Fitting an antibody to a basic helix on YcfA-like protein

An arginine sits on a helix of the bacterial YcfA-like protein, with a lysine next door and another arginine one turn away. Both chains of the starting antibody Fv reach toward it. Everything said here about structure and binding comes from computation rather than measurement.

The target sequence is MKLPRDLGGTKLARTLCRKWGYKEIHQTGSHIILETEDPSHQRIAIPAHKSLKIGTLNSILRCVADHKSTTRERILDTL

The starting Fv is VH: QVQLVQSGGGLVKPGGSLRLSCAASGFTLSHFWMSWIRQAPGKGLEWVSDISSVGDSTEYADFVKGRLTISRDNVKNSMYLHMNSLRVEDTAVYYCARGTGYFEVWGQGTLVTVSA VL: EIVMTQSPGTLSLSPGETATLSCRASQMVSSVTIAWYQQRRGQAPRLLIYGASRRATDTPDRFRGSGSGTDFILTISRLEPEDFAVYYCQYSDADPITFGQGTKLEIK

Structure prediction before any mutation:
């Protein structure tokens, strides 16, 4: 699996809302806060950077994948 | 109370321009993606555009690209749809709505009529 | 590319009855991408159901969403006069977002 080096936080957030059952609930100056109720309550924070660091992106993908009972690869394929 | 209050709209000739406004009350607009959805008379719902919470990303349906521009003024807690080069088929009620994936809060709708 | 087809187009029932409204996707979709809206005459749409089965805030418990894959159902038990309206399903994993064409629920 190869992570994109040019993916922004806004694009990731939109994909999670459109395809993975999240909604925006708040934005701090530097972070987009998303929430989902499916399969259970989860709140996550995404840095609002034009380009996410690979370690940060990987951490977010793992967190979402574990919660949604899917793989990081399947989430990445929807970006 | 959480509300979206719309204004603007009206009758305009083909090729004309209009600006629709959408003001939020009871919540902070800068926390949310906002969208425009339209409904032609007697027809269903059609997604038009959305804008990210701080305005750094916008998307448009193909049928409006180059003619409609979404914008926001987070200081005024408001969103706008700038409409240019209007066509008869743009005649619809235009709704602003909070969200990008599904829409929890809707404005009351603003009628735009494009007629010769 | 994914089409959401609602059926029936019009459903005529009496208060107190149960309505069953169908939304079929042209291919398999995730339940988290499905929402249902009510639109009463002269009003804006109102979110009823998200994630195929979760009731939105203030949605009465007589509204129930179900289904998965290609077939999604909105069931309205014990119909009230205010429930006679148009209902739309919505699919969010599309570019652009896709709504079904609507089902009109009218009083018999």
């Amino acid at each position: 699996m190869k992570l994109p080096r040019d993916l922004g936080g806004t694009k990731l957030a939109r994909t999670l809302c459109r395809k993975w059952g999240y909604k925006e609930i708040h934005q701090t100056g530097s972070h987009i806060i998303l929430e989902t109720e499916d399969p259970s309550h989860q709140r996550i924070a995404i840095p609002a950077h034009k380009s996410l660091k690979i370690g940060t992106l990987n951490s977010i993908l793992r967190c979402v994948a574990d919660h949604k009972s899917t793989t990081r690869e399947r989430i990445l394929d929807t970006l | 109370q959480v509300q979206l209050v719309q204004s603007g709209g009206g009758l305009v000739k083909p090729g004309g321009s209009l600006r629709l406004s959408c003001a939020a009350s009871g919540f902070t607009l800068s926390h949310f993606w906002m969208s425009w959805i339209r409904q032609a008379p007697g027809k269903g719902l059609e997604w038009v555009s959305d804008i990210s919470s701080v305005g750094d990303s916008t998307e448009y349906a193909d049928f409006v690209k180059g003619r409609l521009t979404i914008s926001r003024d987070n200081v005024k807690n408001s969103m706008y749809l700038h409409m240019n080069s209007l066509r008869v088929e743009d005649t619809a009620v235009y709704y602003c709505a909070r969200g990008t994936g599904y829409f929890e809060v809707w404005g009351q709708g603003t009628l735009v009529t494009v007629s010769a | 590319e994914i089409v959401m087809t609602q059926s029936p187009g019009t459903l005529s029932l009496s208060p107190g009855e149960t309505a069953t409204l169908s939304c079929r996707a042209s291919q398999m979709v995730s339940s988290v991408t499905i929402a249902w809206y009510q639109q009463r005459r002269g009003q804006a749409p109102r979110l009823l159901i998200y994630g195929a089965s979760r009731r939105a805030t203030d949605t009465p418990d007589r509204f129930r969403g179900s289904g998965s894959g290609t077939d999604f159902i909105l069931t309205i038990s014990r119909l009230e006069p205010e429930d006679f309206a148009v209902y739309y399903c919505q699919y969010s994993d599309a570019d652009p977002i896709t709504f079904g064409q609507g089902t009109k629920l009218e009083i018999k």

That arginine is Arg18. Numbering runs sequentially along each chain, without an antibody numbering scheme. Antibody residues are marked heavy or light, and unmarked residues belong to the target. Each variant is built on the incumbent, the best design so far, and compared with it.

What does light Asp93Glu do in CDR-L3? The aspartate lies against Lys19 and forms a salt bridge with it. Predicted binding is reduced. Glutamate still touches the lysine but loses the bridge, probably because the extra methylene misplaces its charge.

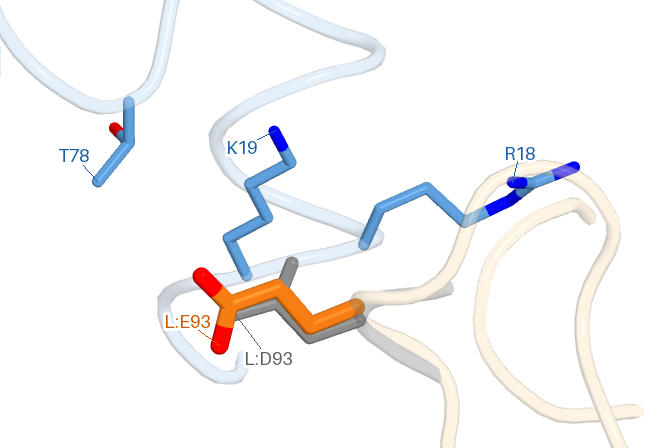
Light Asp93Glu near Arg18, Lys19 and Thr78, with the old side chain gray, the new one orange and target residues blue. Each close-up shows one of several predicted models, with close polar atoms joined by dashes; the text follows the consensus of the predictions, so the two can differ.

How does light Val32Asn fare? This CDR-L1 valine rests against Trp20, Gly21 and Asp38 in the target's loops. The variant ranks far worse, and the complex cannot be modelled reliably. A polar amide may be a poor substitute for a compact, nonpolar group beside the tryptophan.

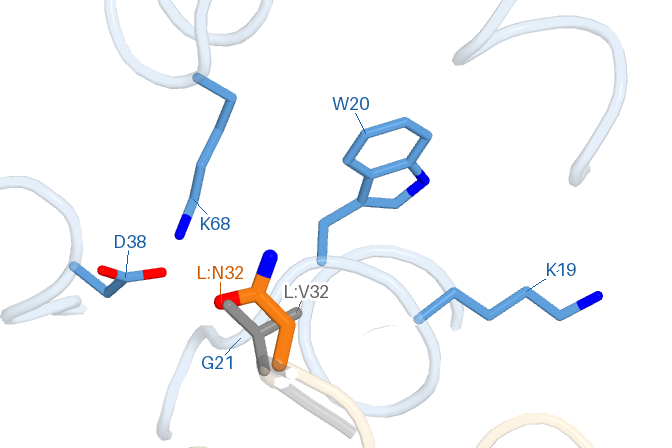
Light Val32Asn with Lys19, Trp20, Gly21 and Asp38.

What about light Arg54Met, in CDR-L2? The arginine lies along Glu37 and Asp38, forms a salt bridge with Asp38, and hydrogen bonds to the backbone of Glu37 and Pro39. Predicted binding is sharply reduced. Methionine keeps only a nonpolar contact with Glu37, which suggests that this acidic loop needs the charge and hydrogen bond donors of arginine.

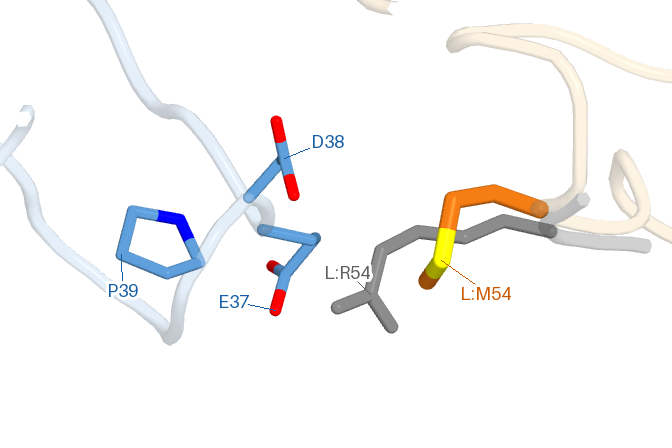
Light Arg54Met beside Glu37, Asp38 and Pro39.

What follows from light Ser92Trp? This CDR-L3 serine nestles against Arg18, with hydrogen bonds involving the backbones of both residues. The design ranks much worse. No dependable binding arrangement emerges, plausibly because an indole cannot fit so close to the helix.

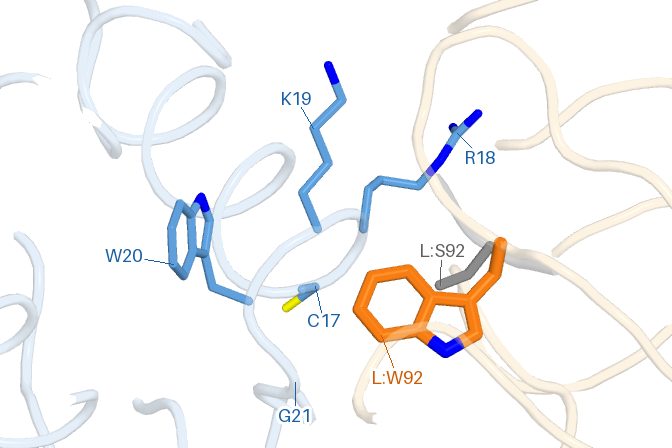
Light Ser92Trp and the target stretch from Cys17 to Gly21.

Does light Pro96Ser make a difference? The proline, also in CDR-L3, only grazes Arg18. Predicted binding is improved, and this variant becomes the incumbent. Serine is just as peripheral, but heavy Glu59 gains salt bridges to Arg14 and Arg18, and heavy Ser57 hydrogen bonds to Arg14. Some contacts lapse, including the hydrogen bond from heavy Asp56 to Thr10. Removing the rigid proline may let the interface settle differently, though the local contacts do not show how.

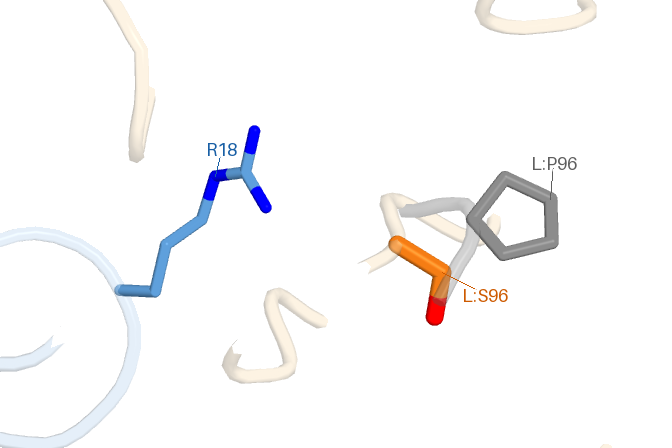
Light Pro96Ser next to Arg18.

Where does light Tyr91Asp lead? In the new incumbent, this CDR-L3 tyrosine hydrogen bonds to Lys19. The variant ranks far worse. Aspartate makes no lasting contact with the target, and heavy Thr100 loses its backbone hydrogen bond to Arg18. Although its charge complements lysine, aspartate is probably too short to reach.

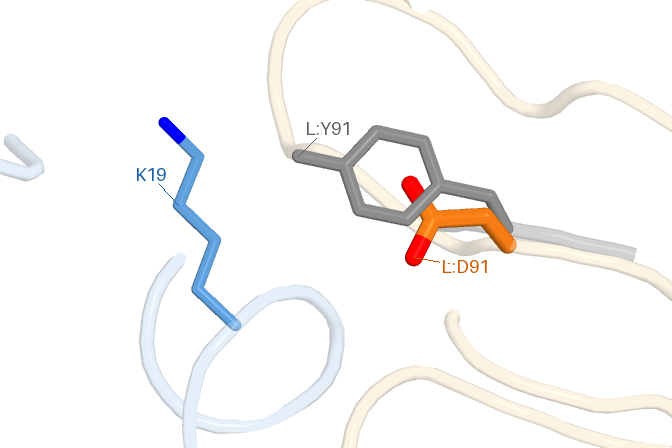
Light Tyr91Asp with Lys19.

How does light Ser92Tyr compare? The serine still touches Arg18 and hydrogen bonds to its backbone. Predicted binding is greatly reduced. As with tryptophan, the model finds no convincing complex. Tyrosine retains a hydroxyl but carries it on a large ring, so crowding is the likely explanation for both variants.

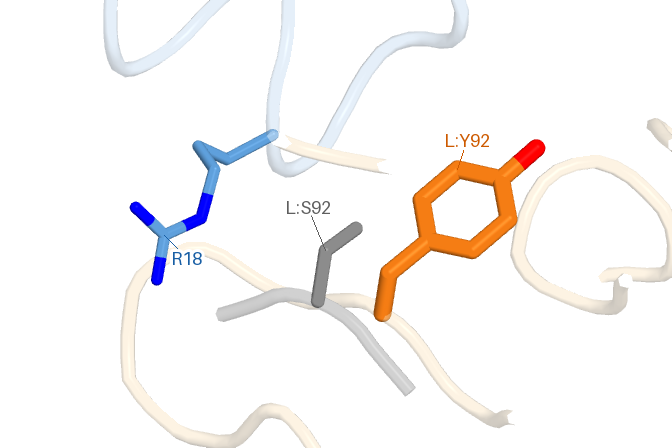
Light Ser92Tyr beside Arg18.

What happens with heavy Tyr102Gly? This CDR-H3 tyrosine leans on Lys23, in a target strand. The result ranks much worse. Glycine has no stable contact with the target, and heavy Thr100 slips away from Cys17. The ring likely provides a surface for the lysine's hydrocarbon stem, and glycine may also loosen the loop.

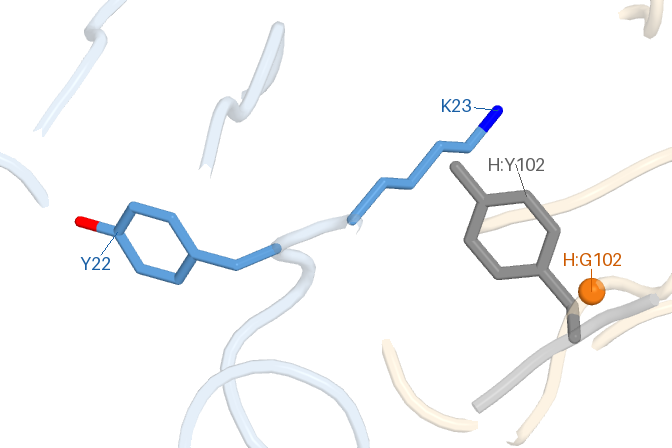
Heavy Tyr102Gly near Tyr22 and Lys23.

What is the effect of heavy Trp33Tyr? The CDR-H1 tryptophan sits against Thr10, Arg14 and Glu24, where helix meets strand. Predicted binding is essentially unchanged, so tryptophan stays. Tyrosine keeps those neighbours, hydrogen bonds to the backbone of Thr10, and uses its own backbone to bond with Glu24. However, heavy Glu59 loses its salt bridges to Arg14 and Arg18, so gains and losses may cancel.

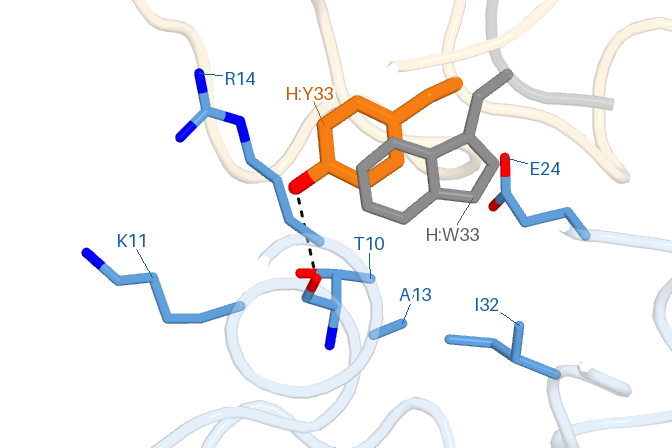
Heavy Trp33Tyr among Thr10, Ala13, Arg14 and Glu24.

What does light Ser96Ile change? The serine, introduced earlier, lies at the fringe of Arg18. This variant ranks about level with the incumbent and is not adopted. Isoleucine likewise only brushes the arginine. Since such different side chains perform alike, the earlier gain probably owes more to removing proline than to adding serine.

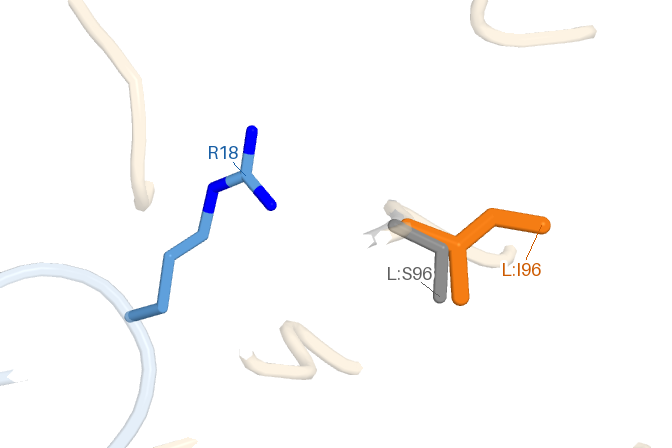
Light Ser96Ile next to Arg18.

How does heavy His31Ser turn out? This CDR-H1 histidine touches His26 and hydrogen bonds to it. Predicted binding is about the same, and histidine is retained. Serine gives up the close packing but still hydrogen bonds to His26 and adds a bond between the two backbones, apparently an even trade.

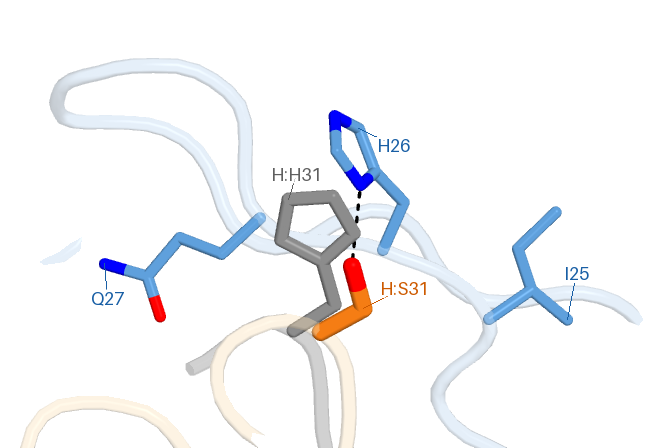
Heavy His31Ser alongside Ile25, His26 and Gln27.

And heavy Trp33Glu? The tryptophan's neighbours are again Thr10, Arg14 and Glu24. The variant ranks far worse. Glutamate forms salt bridges with Arg14 and Arg18, but the ring's packing is gone and heavy Glu59 loses its bridge to Arg18. The new acid may simply compete for arginines that already have partners, while leaving a nonpolar space unfilled.

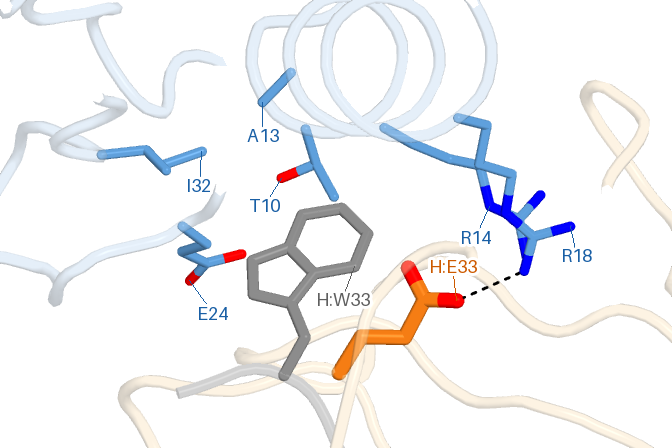
Heavy Trp33Glu with Thr10, Arg14, Arg18 and Glu24.

What comes of heavy Asp50Pro? This CDR-H2 aspartate forms salt bridges with both Arg14 and Arg18. Predicted binding is severely reduced, and the antibody's placement becomes uncertain. Proline removes a central negative charge and may distort the backbone too; this variant cannot separate those effects.

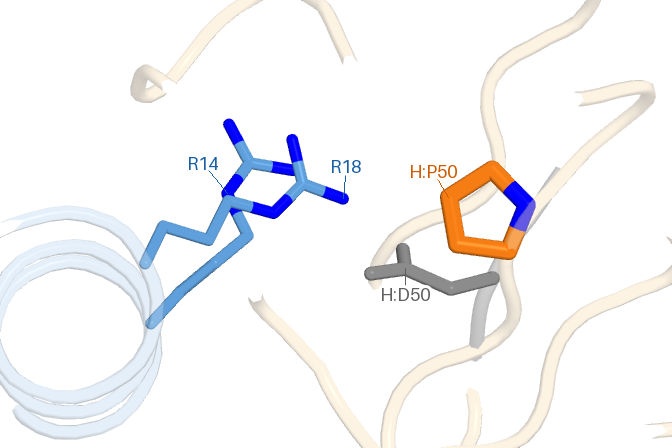
Heavy Asp50Pro facing Arg14 and Arg18.

Does light Asp95Tyr matter? The CDR-L3 aspartate has only a glancing contact with Arg18. The ranking hardly moves, and the incumbent stands. Tyrosine reaches Lys11, lying against it and forming a hydrogen bond, while light Asp93 loses its packing with Lys19. A new contact at the rim seems to add little overall.

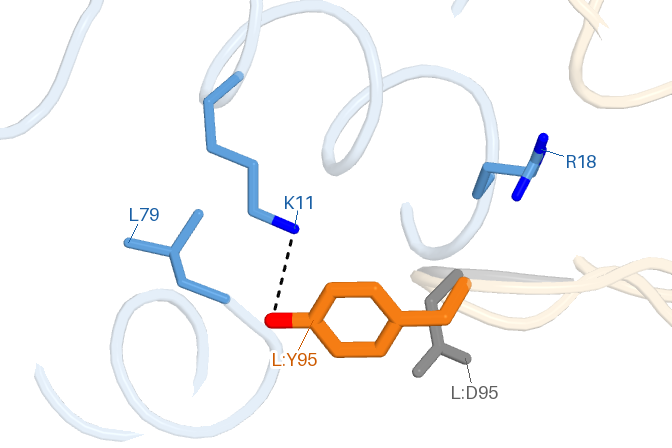
Light Asp95Tyr near Lys11, Arg18 and Leu79.

What does heavy Trp33Phe bring? The tryptophan still spans Thr10, Arg14 and Glu24. Predicted binding is improved, making this the new incumbent. Phenylalanine keeps those contacts, adds Ala13, and hydrogen bonds through its backbone to Glu24. As with tyrosine, nearby heavy residues close in on Thr10, Glu24 and Gln27, but here heavy Glu59 keeps its salt bridges. A smaller ring without a hydroxyl appears to fit more snugly without disturbing the arginines' partners.

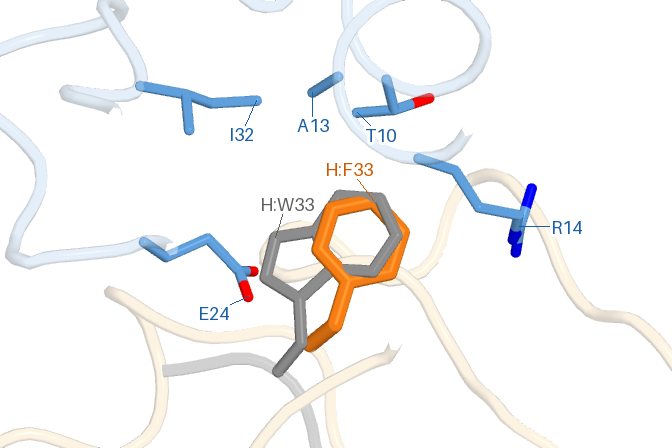
Heavy Trp33Phe among Thr10, Ala13, Arg14 and Glu24.

How does light Ile97Leu perform? This CDR-L3 isoleucine rests against Arg18. Predicted binding is effectively unchanged, so isoleucine remains. Leucine makes the same contact, suggesting that either branched hydrocarbon can support the arginine.

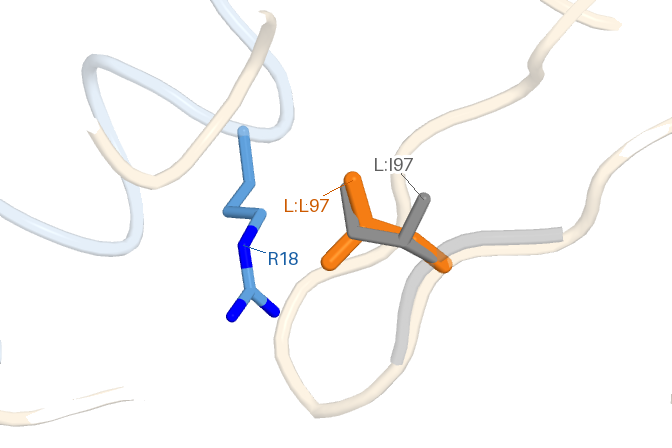
Light Ile97Leu against Arg18.

The best design overall carries light Pro96Ser + heavy Trp33Phe. It ranks far better than the starting antibody, and its interface is predicted with confidence.

Its sequence is VH: QVQLVQSGGGLVKPGGSLRLSCAASGFTLSHFFMSWIRQAPGKGLEWVSDISSVGDSTEYADFVKGRLTISRDNVKNSMYLHMNSLRVEDTAVYYCARGTGYFEVWGQGTLVTVSA VL: EIVMTQSPGTLSLSPGETATLSCRASQMVSSVTIAWYQQRRGQAPRLLIYGASRRATDTPDRFRGSGSGTDFILTISRLEPEDFAVYYCQYSDADSITFGQGTKLEIK

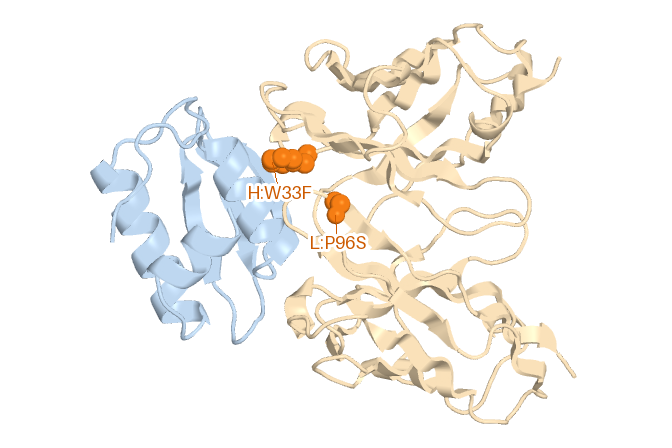
The final complex, with the target pale blue, the antibody pale orange and the side chains that differ from the start as orange spheres.

The predictions favor a binder that meets Arg14 and Arg18 with acids at heavy 50 and 59, and fills the space between Thr10, Ala13, Arg14 and Glu24 with an aromatic ring at heavy 33, preferably phenylalanine. Close to Arg18, they favor a small serine at light 92 and a branched hydrocarbon at light 97. Lys19 is best served by tyrosine at light 91 and aspartate at light 93. Farther out, the preferred partners are valine at light 32 for Trp20, arginine at light 54 for the acidic loop, and tyrosine at heavy 102 for Lys23.

Heavy 31 and light 95 appear more tolerant, and light 96 does better in the models with serine or isoleucine than with proline. The changes to avoid are large rings at light 92, proline at heavy 50, and stripping away the packing or charge at the outer contacts. Extra acids also call for caution: despite the basic helix, predicted binding is much reduced when they replace the aromatic rings at heavy 33 or light 91.